# An antibody Fv against an Eggerthellaceae ABM domain

The surface covered by this antibody was largely helical. One helical stretch offered several charged side chains, another mixed lysines with hydrophobic residues, and loops and a short piece of strand completed the site. It belonged to an ABM domain-containing protein from Eggerthellaceae.

Target sequence: MIKVVANHVVLESRIDEFLEAGRQMIEASSNDVGNVHYTLNKNVQRGNEFAIIEMWESQEALAAHMESDHFKKYAPLMGSMLVEEPAIDVYEEV

Starting Fv: VH: DVQLQESGPGLVKPSQSLSLTCSVTGYSVSSYYAWNWIRQFPGNKLEWMGYIFYGGITDYNPSLKNRVSITRDTSKNQFFLKLNSVTAEDTARYYCTRFQYDKDYWGQGTLVTVSA VL: DIVMTQSQKFMSTSVGDRVSITCKASQNINDFLAWYQQKPGQSPKLLIYSVSSRNTGVPDRFTGSGSGTDFTLTINNMKSEDLADYFCQQSSGTPMTFGAGTKLELK

The two are predicted to dock like this:
């Protein structure tokens, strides 16, 4: 079981656009083979910070997600709306 | 302080491959941004050719019919364009770019002429 | 492909004029619309993103408007340094596409 936390610090002027692209990414990614969980979450203290929290059955499922049409469309688009690169951490349960 | 600089042959014969290098300073080409090739034809039309992205992920304009490939060398902080089977219609100014909301970065562009 | 149409290839104008450049998308692109300025011998330069947001350093005489499929770049109080080619660009669909450009010329 692979877990991913991808934190995004979004430019204040682009939050609505980021959330629309994010909604489409979540909808498509939740249907990817081997996806257990894929949600977009707002930081409760910092309103311009959003985390995608993901669970995948395997590393192979995560790799296939990154080759999907929706990832190729929405990942660079969402990344272009950030103050800085997203902070992406990949975990295994202990 | 990100800078992009195109380099490569300015003249290519028909049916050969066009190969260009984008040298990047001030930021890593392995970063979470799309590193693009865009060309501008005589008459000013702009065409997006494709990108290389985080993890080596690539995407290409379908209009190029699989003639295009984009690769990178992270140790030299460079990314590359290869366009196969060129014709006179591929004559254009080729730019490498990184799009970001308030800090689009473009190289100066390099003219490539396809002529016998 | 989403076709971006700039119906005017050339526009004659004078210093001080109000100039409006139009761009039409072949389908709804929401707010994923940018405007670029290109002067001779230079690479394109981002002016407006998200329809109406000015990039850093862009004078407030440049304004963007529109929604959905119909967009306008307006230059109020046109200056000689504004003589350039102007391109709209969409990032809603893949591939991203540009209009053919509108060249501002001095009358």
């Amino acid at each position: 079981m692979i877990k991913v936390v991808a934190n995004h610090v979004v430019l204040e002027s682009r939050i609505d656009e980021f959330l629309e692209a994010g909604r489409q990414m979540i909808e498509a990614s939740s249907n990817d083979v081997g996806n257990v969980h894929y949600t977009l979450n707002k930081n409760v203290q910092r309103g311009n910070e959003f985390a995608i929290i993901e669970m995948w059955e395997s590393q192979e499922a995560l790799a296939a997600h990154m080759e999907s049409d929706h990832f190729k469309k929405y990942a660079p688009l969402m990344g272009s709306m950030l103050v800085e690169e997203p902070a992406i951490d990949v975990y295994e349960e202990v | 302080d990100v800078q992009l600089q195109e380099s490569g042959p300015g003249l290519v014969k028909p049916s050969q491959s066009l190969s260009l290098t984008c040298s990047v300073t001030g930021y890593s080409v392995s970063s979470y941004y799309a590193w693009n090739w865009i060309r501008q034809f005589p008459g000013n039309k702009l065409e997006w050719m494709g990108y290389i992205f985080y993890g080596g992920i690539t995407d290409y304009n379908p209009s190029l019919k699989n003639r295009v490939s984009i690769t990178r060398d992270t140790s030299k902080n460079q990314f590359f364009l290869k366009l196969n089977s060129v014709t006179a219609e591929d004559t254009a100014r080729y730019y490498c770019t990184r799009f970001q909301y308030d800090k689009d970065y473009w190289g100066q562009g390099t003219l490539v002429t396809v002529s016998a | 492909d989403i076709v971006m149409t700039q119906s005017q290839k050339f526009m004659s104008t004078s210093v001080g004029d109000r100039v409006s450049i139009t761009c039409k998308a072949s389908q709804n692109i929401n707010d994923f619309l940018a405007w670029y300025q290109q002067k001779p011998g230079q690479s394109p330069k981002l002016l407006i993103y998200s329809v109406s947001s000015r990039n850093t350093g862009v004078p407030d005489r440049f304004t963007g408007s529109g929604s959905g499929t119909d967009f306008t770049l307006t230059i109020n109080n046109m200056k000689s340094e504004d003589l350039a080619d102007y391109f709209c660009q969409q990032s809603s669909g893949t591939p991203m596409t540009f209009g053919a450009g509108t060249k501002l010329e001095l009358k």

No affinity was measured here: every structure and outcome was a computed prediction. Antibody residues carry H: or L: for the heavy or light chain, numbered sequentially along each chain rather than by an antibody scheme; target residues have no prefix. Each round was built on, and compared with, the current lead, initially the starting Fv.

## CDR-H2, CDR-L3 and the lysine-bearing helix

Round 1 tried H:Tyr51Phe/H:Thr58Tyr, and predicted binding went down sharply. In the lead, H:Tyr51 lay against Pro76 and hydrogen-bonded to the Lys72 backbone, while H:Thr58 bonded to Lys72 through its own backbone. The variant could not be placed reliably. Phenylalanine lacks the bonding hydroxyl, but the added bulk at H:58 may also have mattered.

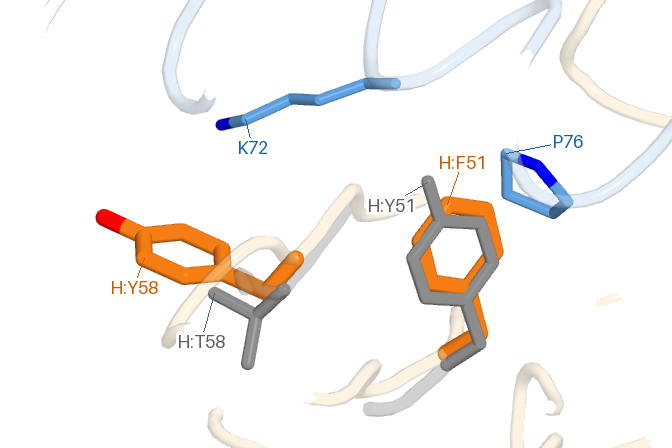
H:Tyr51Phe/H:Thr58Tyr overlaid near Lys72 and Pro76, with old side chains gray, new ones orange and target residues blue. Dashes in these pictures mark polar contacts in a single prediction; a bond that most other predictions lack is treated as absent in the text.

Given H:Phe99Gly/L:Ser92Gln in round 2, the model expected greatly diminished binding and found no convincing arrangement. H:Phe99, in CDR-H3, had only grazed Ser80, and the backbone of L:Ser92 had hydrogen-bonded to Lys73. A ring with little target contact can still brace its own loop, which glycine might have loosened.

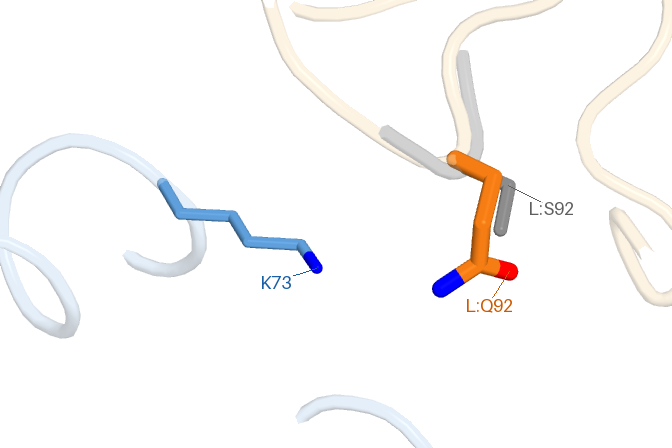
L:Ser92Gln overlaid near Lys73.

In round 3, the computed verdict on H:Phe53Tyr/L:Ser92Thr was much worsened binding. H:Phe53 had nestled against Phe71, Ala75 and Pro76, a nonpolar patch where an added hydroxyl might find no partner. Threonine also introduced a branch beside the backbone bond to Lys73. With no dependable pose, both explanations remained conjecture.

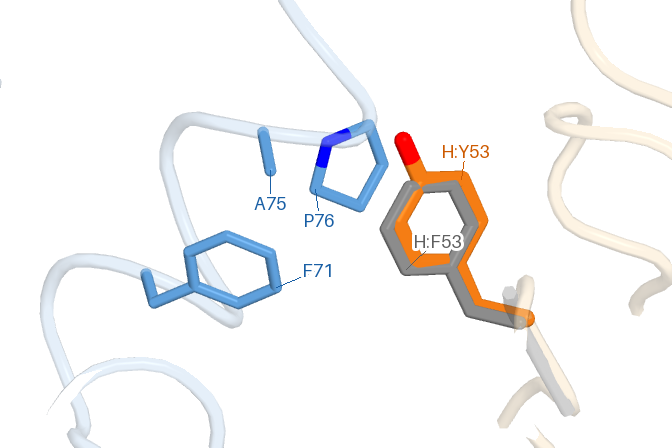
H:Phe53Tyr with Phe71, Ala75 and Pro76.

## Aromatic contacts and CDR-L2

Round 4's variant, H:Tyr54Phe/L:Phe32Met/L:Gly93Phe, showed a large loss in predicted affinity, and its position on the target was uncertain. H:Tyr54 had rested on Met66, L:Phe32 in CDR-L1 had spanned Glu17 and Leu77, and L:Gly93 had skimmed Lys73. Either replacing a flat ring with flexible methionine or forcing a ring into a glycine site could have spoiled the fit.

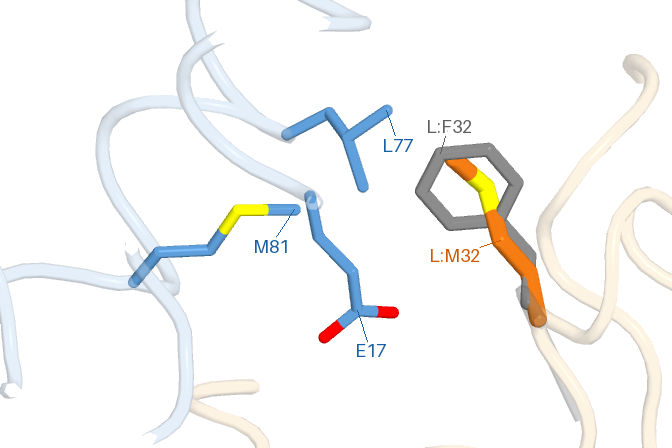
L:Phe32Met with Glu17, Leu77 and Met81.

Round 5 made L:Ser50Lys alone, and the binder was likely far looser than the current lead, with no credible modelled pose. This CDR-L2 serine had hydrogen-bonded to both Arg14 and Glu17. Lysine might seem a good match for the glutamate, but it was probably too long for the space and would have brought positive charge close to the arginine.

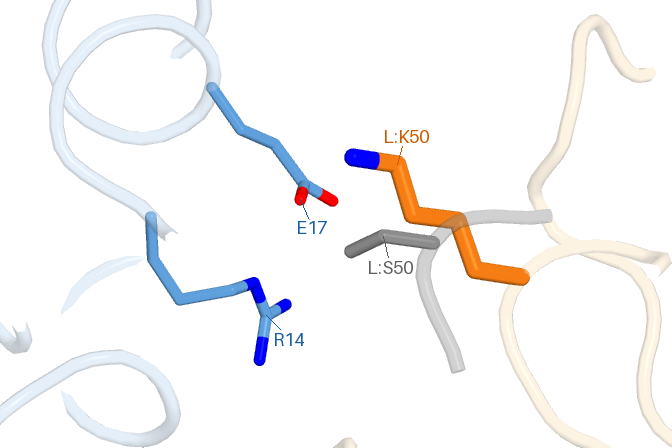
L:Ser50Lys with Arg14 and Glu17.

Introduced in round 6, H:Ser31Thr/H:Phe53Trp severely compromised predicted affinity. H:Ser31, in CDR-H1, had made only glancing contact with Glu85. Tryptophan kept H:53 aromatic but may have outgrown the patch on Phe71, Ala75 and Pro76. As with tyrosine there, the complex was poorly defined, and a second substitution clouded the cause.

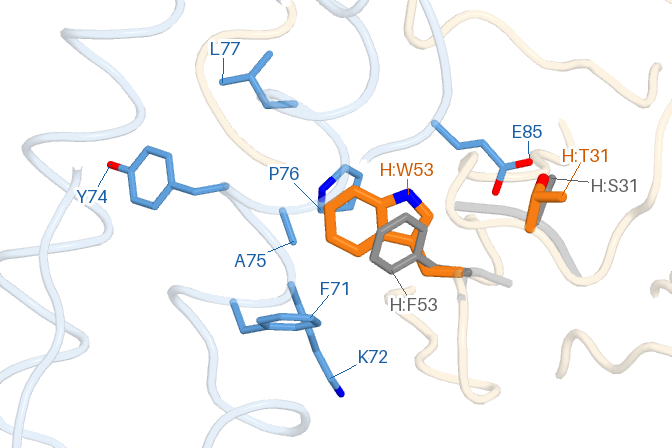
H:Ser31Thr/H:Phe53Trp overlaid near Glu85 and the stretch from Phe71 to Leu77.

## CDR-H3 and the surrounding loops

With H:Lys103Arg in round 7, predicted binding stayed put. The CDR-H3 lysine had lacked a consistent partner, whereas arginine reached the Leu82 backbone and formed a hydrogen bond. Meanwhile H:Tyr101 gained contact with Leu77 but lost its backbone-to-backbone bond with Ser80. The gains and the loss may have cancelled, and the substitution was not kept.

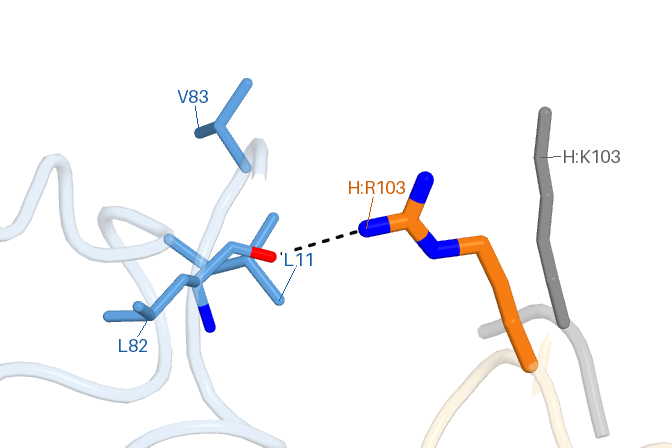
H:Lys103Arg with Leu11, Leu82 and Val83.

For round 8's H:Ser31Thr/L:Ser92Asn, the model expected heavily diminished binding and settled on no clear pose. Both substitutions were modest, and the light touch on Glu85 and backbone bond to Lys73 did not explain so large a drop. L:Ser92 had now been replaced three ways, each faring badly, though never alone.

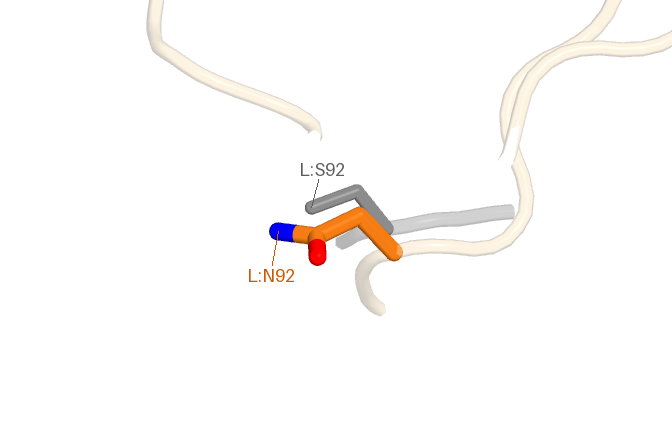
Close-up of L:Ser92Asn, with no target residue near enough to draw.

The computed verdict on H:Thr58Gly/H:Tyr101Trp in round 9 was worsened binding, again without a trustworthy placement. H:Tyr101 had fitted against Leu11 and Arg14 while its backbone bonded to Ser80, and a larger ring may have disturbed that seating. Glycine at H:58 could still bond to Lys72 in principle, but might have held the backbone less firmly.

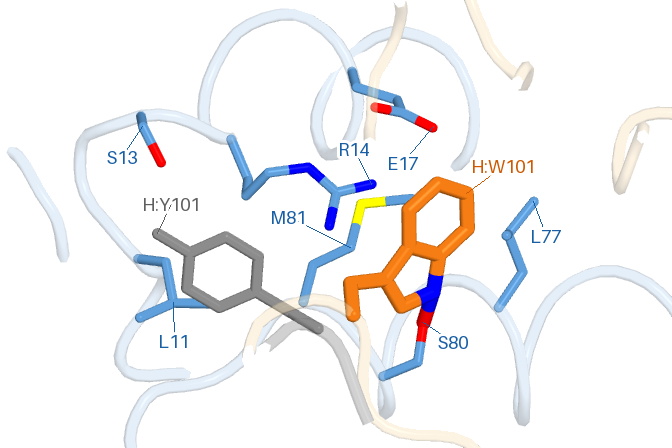
H:Tyr101Trp with surrounding residues including Leu11, Arg14, Leu77 and Ser80.

## The patch around Met66

Round 10 combined H:Ile57Pro/H:Gln100Asn, for a steep loss in modelled affinity and an unresolved pose. H:Ile57 had lain across Met66 and Lys72, while H:Gln100 had brushed Ser80, Leu82 and Val83. Proline offers less hydrophobic reach and constrains the backbone, which could have upset the neighbouring bond from H:Thr58. Shortening H:100 may have contributed too.

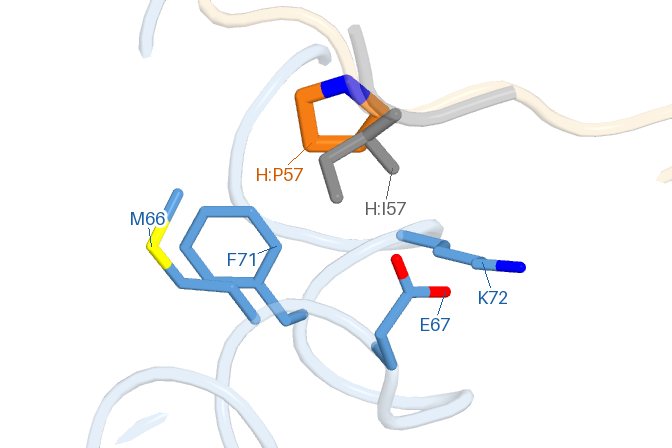
H:Ile57Pro overlaid near Met66, Glu67, Phe71 and Lys72.

In round 11, H:Tyr54Phe/L:Ser91Glu was predicted to be about on par with the current lead and was not adopted. Phenylalanine preserved the contact with Met66, suggesting that the hydroxyl was dispensable and that round 4's trouble lay in the light chain. In CDR-L3, glutamate pressed against Leu77 more than serine had, but leucine offers a charge nothing to pair with.

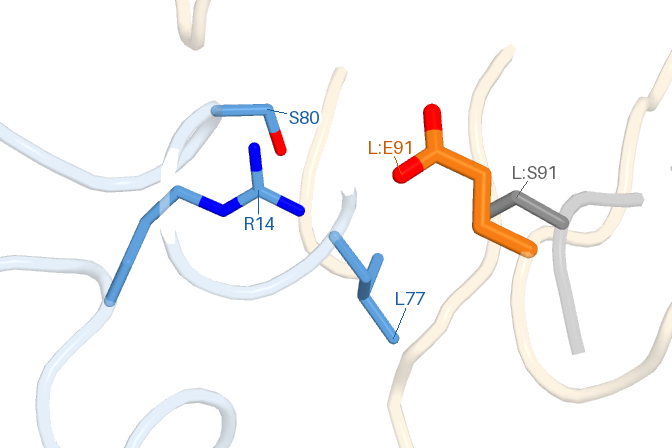
L:Ser91Glu with Arg14, Leu77 and Ser80.

Introduced alone in round 12, H:Ile57Phe compromised predicted affinity. The antibody adopted a different pose, with the ring against Glu60 and Ala63 instead of the isoleucine's partners, Met66 and Lys72. The original site apparently needed a suitable shape as well as hydrophobicity.

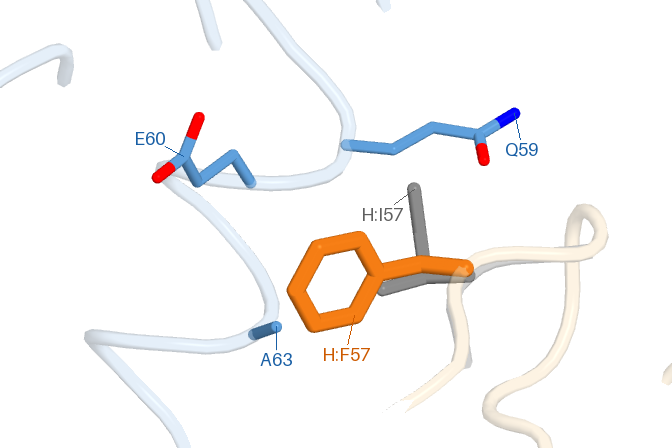
H:Ile57Phe with Gln59, Glu60 and Ala63, the two designs superimposed.

With H:Tyr54Ser in round 13, predicted binding fell steeply and no reliable complex emerged. This single substitution complemented round 11: serine kept a hydroxyl and gave up the ring. Methionine side chains sit well against aromatic faces, so the ring was probably what Met66 required.

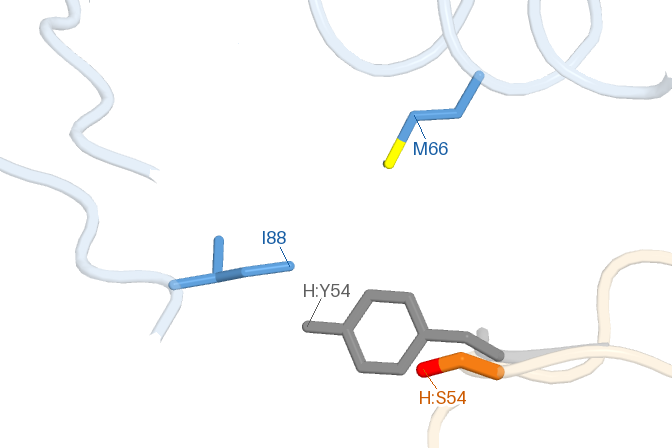
H:Tyr54Ser with Met66 and Ile88.

Given H:Tyr54Pro/H:Tyr101Pro/L:Thr94Leu in round 14, the model expected far weaker binding and could not position the antibody with confidence. The prolines removed one ring from Met66 and another from Leu11 and Arg14, while restricting both loops. L:Thr94 had scarcely reached Lys73. The lost rings were plausible causes, though none of the three effects could be separated.

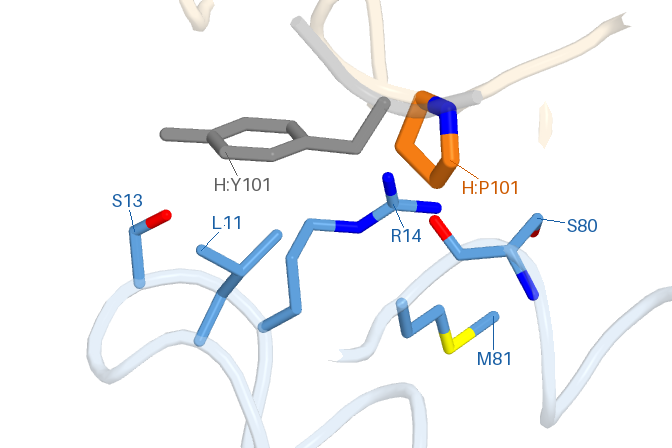
H:Tyr101Pro overlaid near Leu11, Ser13, Arg14, Ser80 and Met81.

## The light chain along Ser13 to Glu20

In round 15, the computed verdict on H:Tyr54Phe/L:Asp31Leu/L:Ser53Asn was improved binding, and this became the current lead. H:Phe54 stayed on Met66. In CDR-L1, aspartate had hovered at the edge of Glu17, like charge near like; leucine removed that charge and settled against the glutamate. In CDR-L2, L:Asn53 just reached Ser13, where serine had had no regular partner. H:Tyr101 again exchanged its Ser80 bond for contact with Leu77.

Since H:Tyr54Phe had brought no gain in round 11's pairing, the light-chain substitutions were the likelier source, although neither was tested alone.

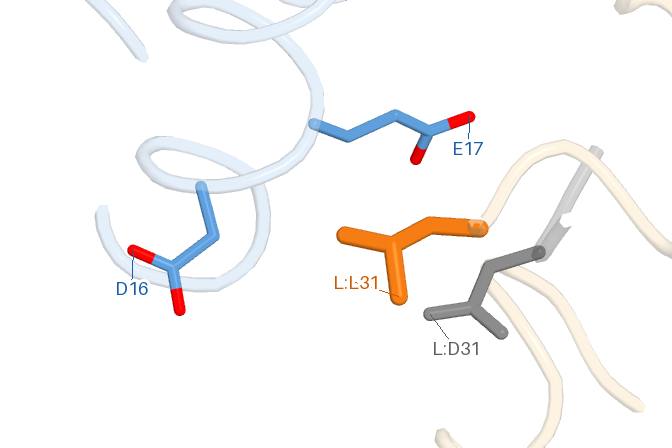
L:Asp31Leu with Asp16 and Glu17.

Round 16 added H:Asp102Pro/L:Asn30Lys, giving a gain in predicted affinity, and both were carried forward. L:Asn30 had already leaned on Glu20; lysine kept that contact and added a salt bridge. In CDR-H3, aspartate had grazed Leu11 and Arg14, whereas proline grazed only Leu11, and H:Tyr101 lost its Leu77 contact. Better charge pairing, a stiffer loop or both could have been responsible.

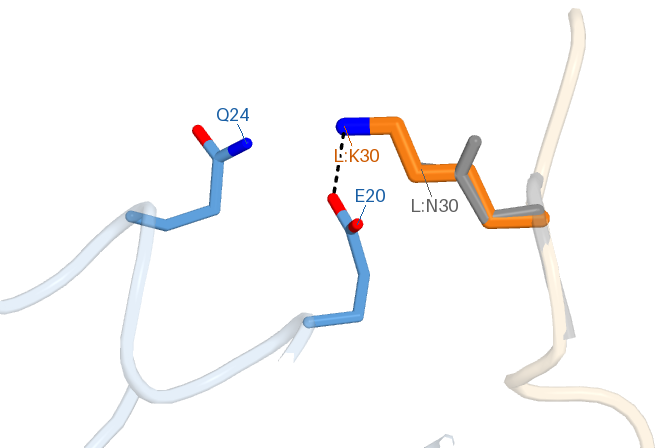
L:Asn30Lys with Glu20 and Gln24.

Round 17 made L:Tyr49Val, and the binder was predicted to be tighter than the current lead, which it replaced. By then this framework tyrosine both touched Arg14 and hydrogen-bonded to Ser13. Valine kept the Arg14 contact and lost the bond, so its own contacts did not explain the gain. The smaller side chain may have let nearby CDR-L2 settle more comfortably.

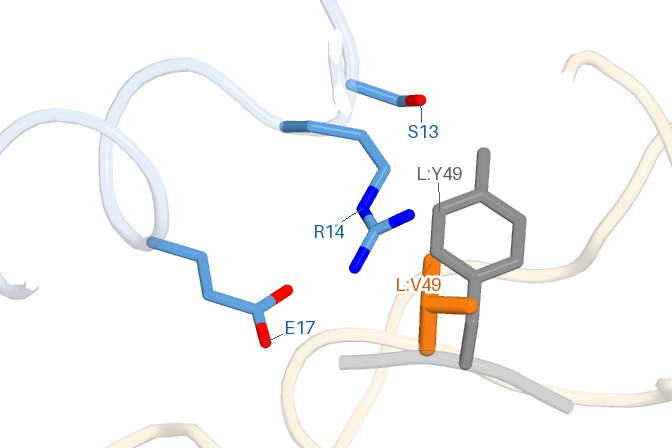
L:Tyr49Val with Ser13, Arg14 and Glu17.

## The interface as a whole

The best design carried H:Tyr54Phe/H:Asp102Pro/L:Asn30Lys/L:Asp31Leu/L:Tyr49Val/L:Ser53Asn. Its predicted binding was far better than that of the starting Fv, and its interface was modelled with confidence.

Final Fv: VH: DVQLQESGPGLVKPSQSLSLTCSVTGYSVSSYYAWNWIRQFPGNKLEWMGYIFFGGITDYNPSLKNRVSITRDTSKNQFFLKLNSVTAEDTARYYCTRFQYPKDYWGQGTLVTVSA VL: DIVMTQSQKFMSTSVGDRVSITCKASQNIKLFLAWYQQKPGQSPKLLIVSVSNRNTGVPDRFTGSGSGTDFTLTINNMKSEDLADYFCQQSSGTPMTFGAGTKLELK

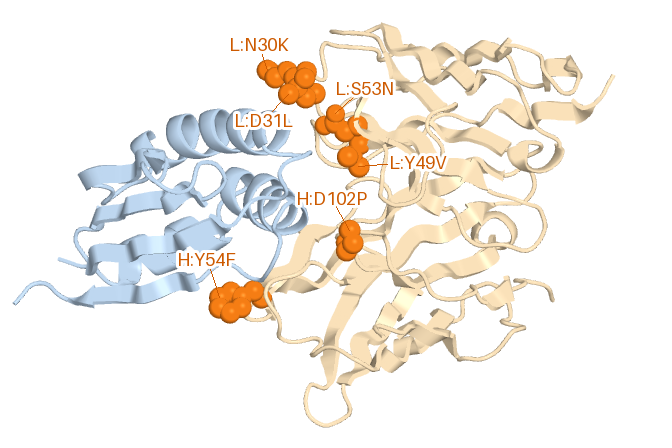
The whole final complex, with the target pale blue, the binder pale orange and side chains differing from the start as orange spheres.

In that model, L:Asn53 hydrogen-bonded to the Ser13 backbone and L:Leu31 touched both Asp16 and Glu17. L:Lys30 still met Glu20, but the salt bridge was no longer evident and the like charge of Arg23 lay close, so that pairing remained tentative.

On the heavy chain, the predictions favored preserving the hydrophobic core: phenylalanine at H:53 against Phe71, Ala75 and Pro76, an aromatic ring at H:54 over Met66, and isoleucine at H:57. H:Tyr51 and H:Thr58 bonded to Lys72, and H:Tyr101 covered Leu11. H:Tyr27, H:Tyr32 and H:Tyr33 gathered around Glu85 but were never varied.

On the light chain, they favored a small hydrogen-bonding residue at L:50 for Glu17, phenylalanine at L:32, and compact valine at L:49 beside Arg14. With less certainty, because these came in combinations, they favored leucine over an acid at L:31, lysine at L:30, asparagine at L:53 and proline at H:102.

They argued most directly against lysine at L:50, phenylalanine at H:57 and losing the ring at H:54. Enlarging H:Phe53 or replacing H:Tyr101 or L:Ser92 also looked risky. Overall, the predictions favored leaving the core's shape intact and tuning charge and size where the light chain met the target's acidic helix.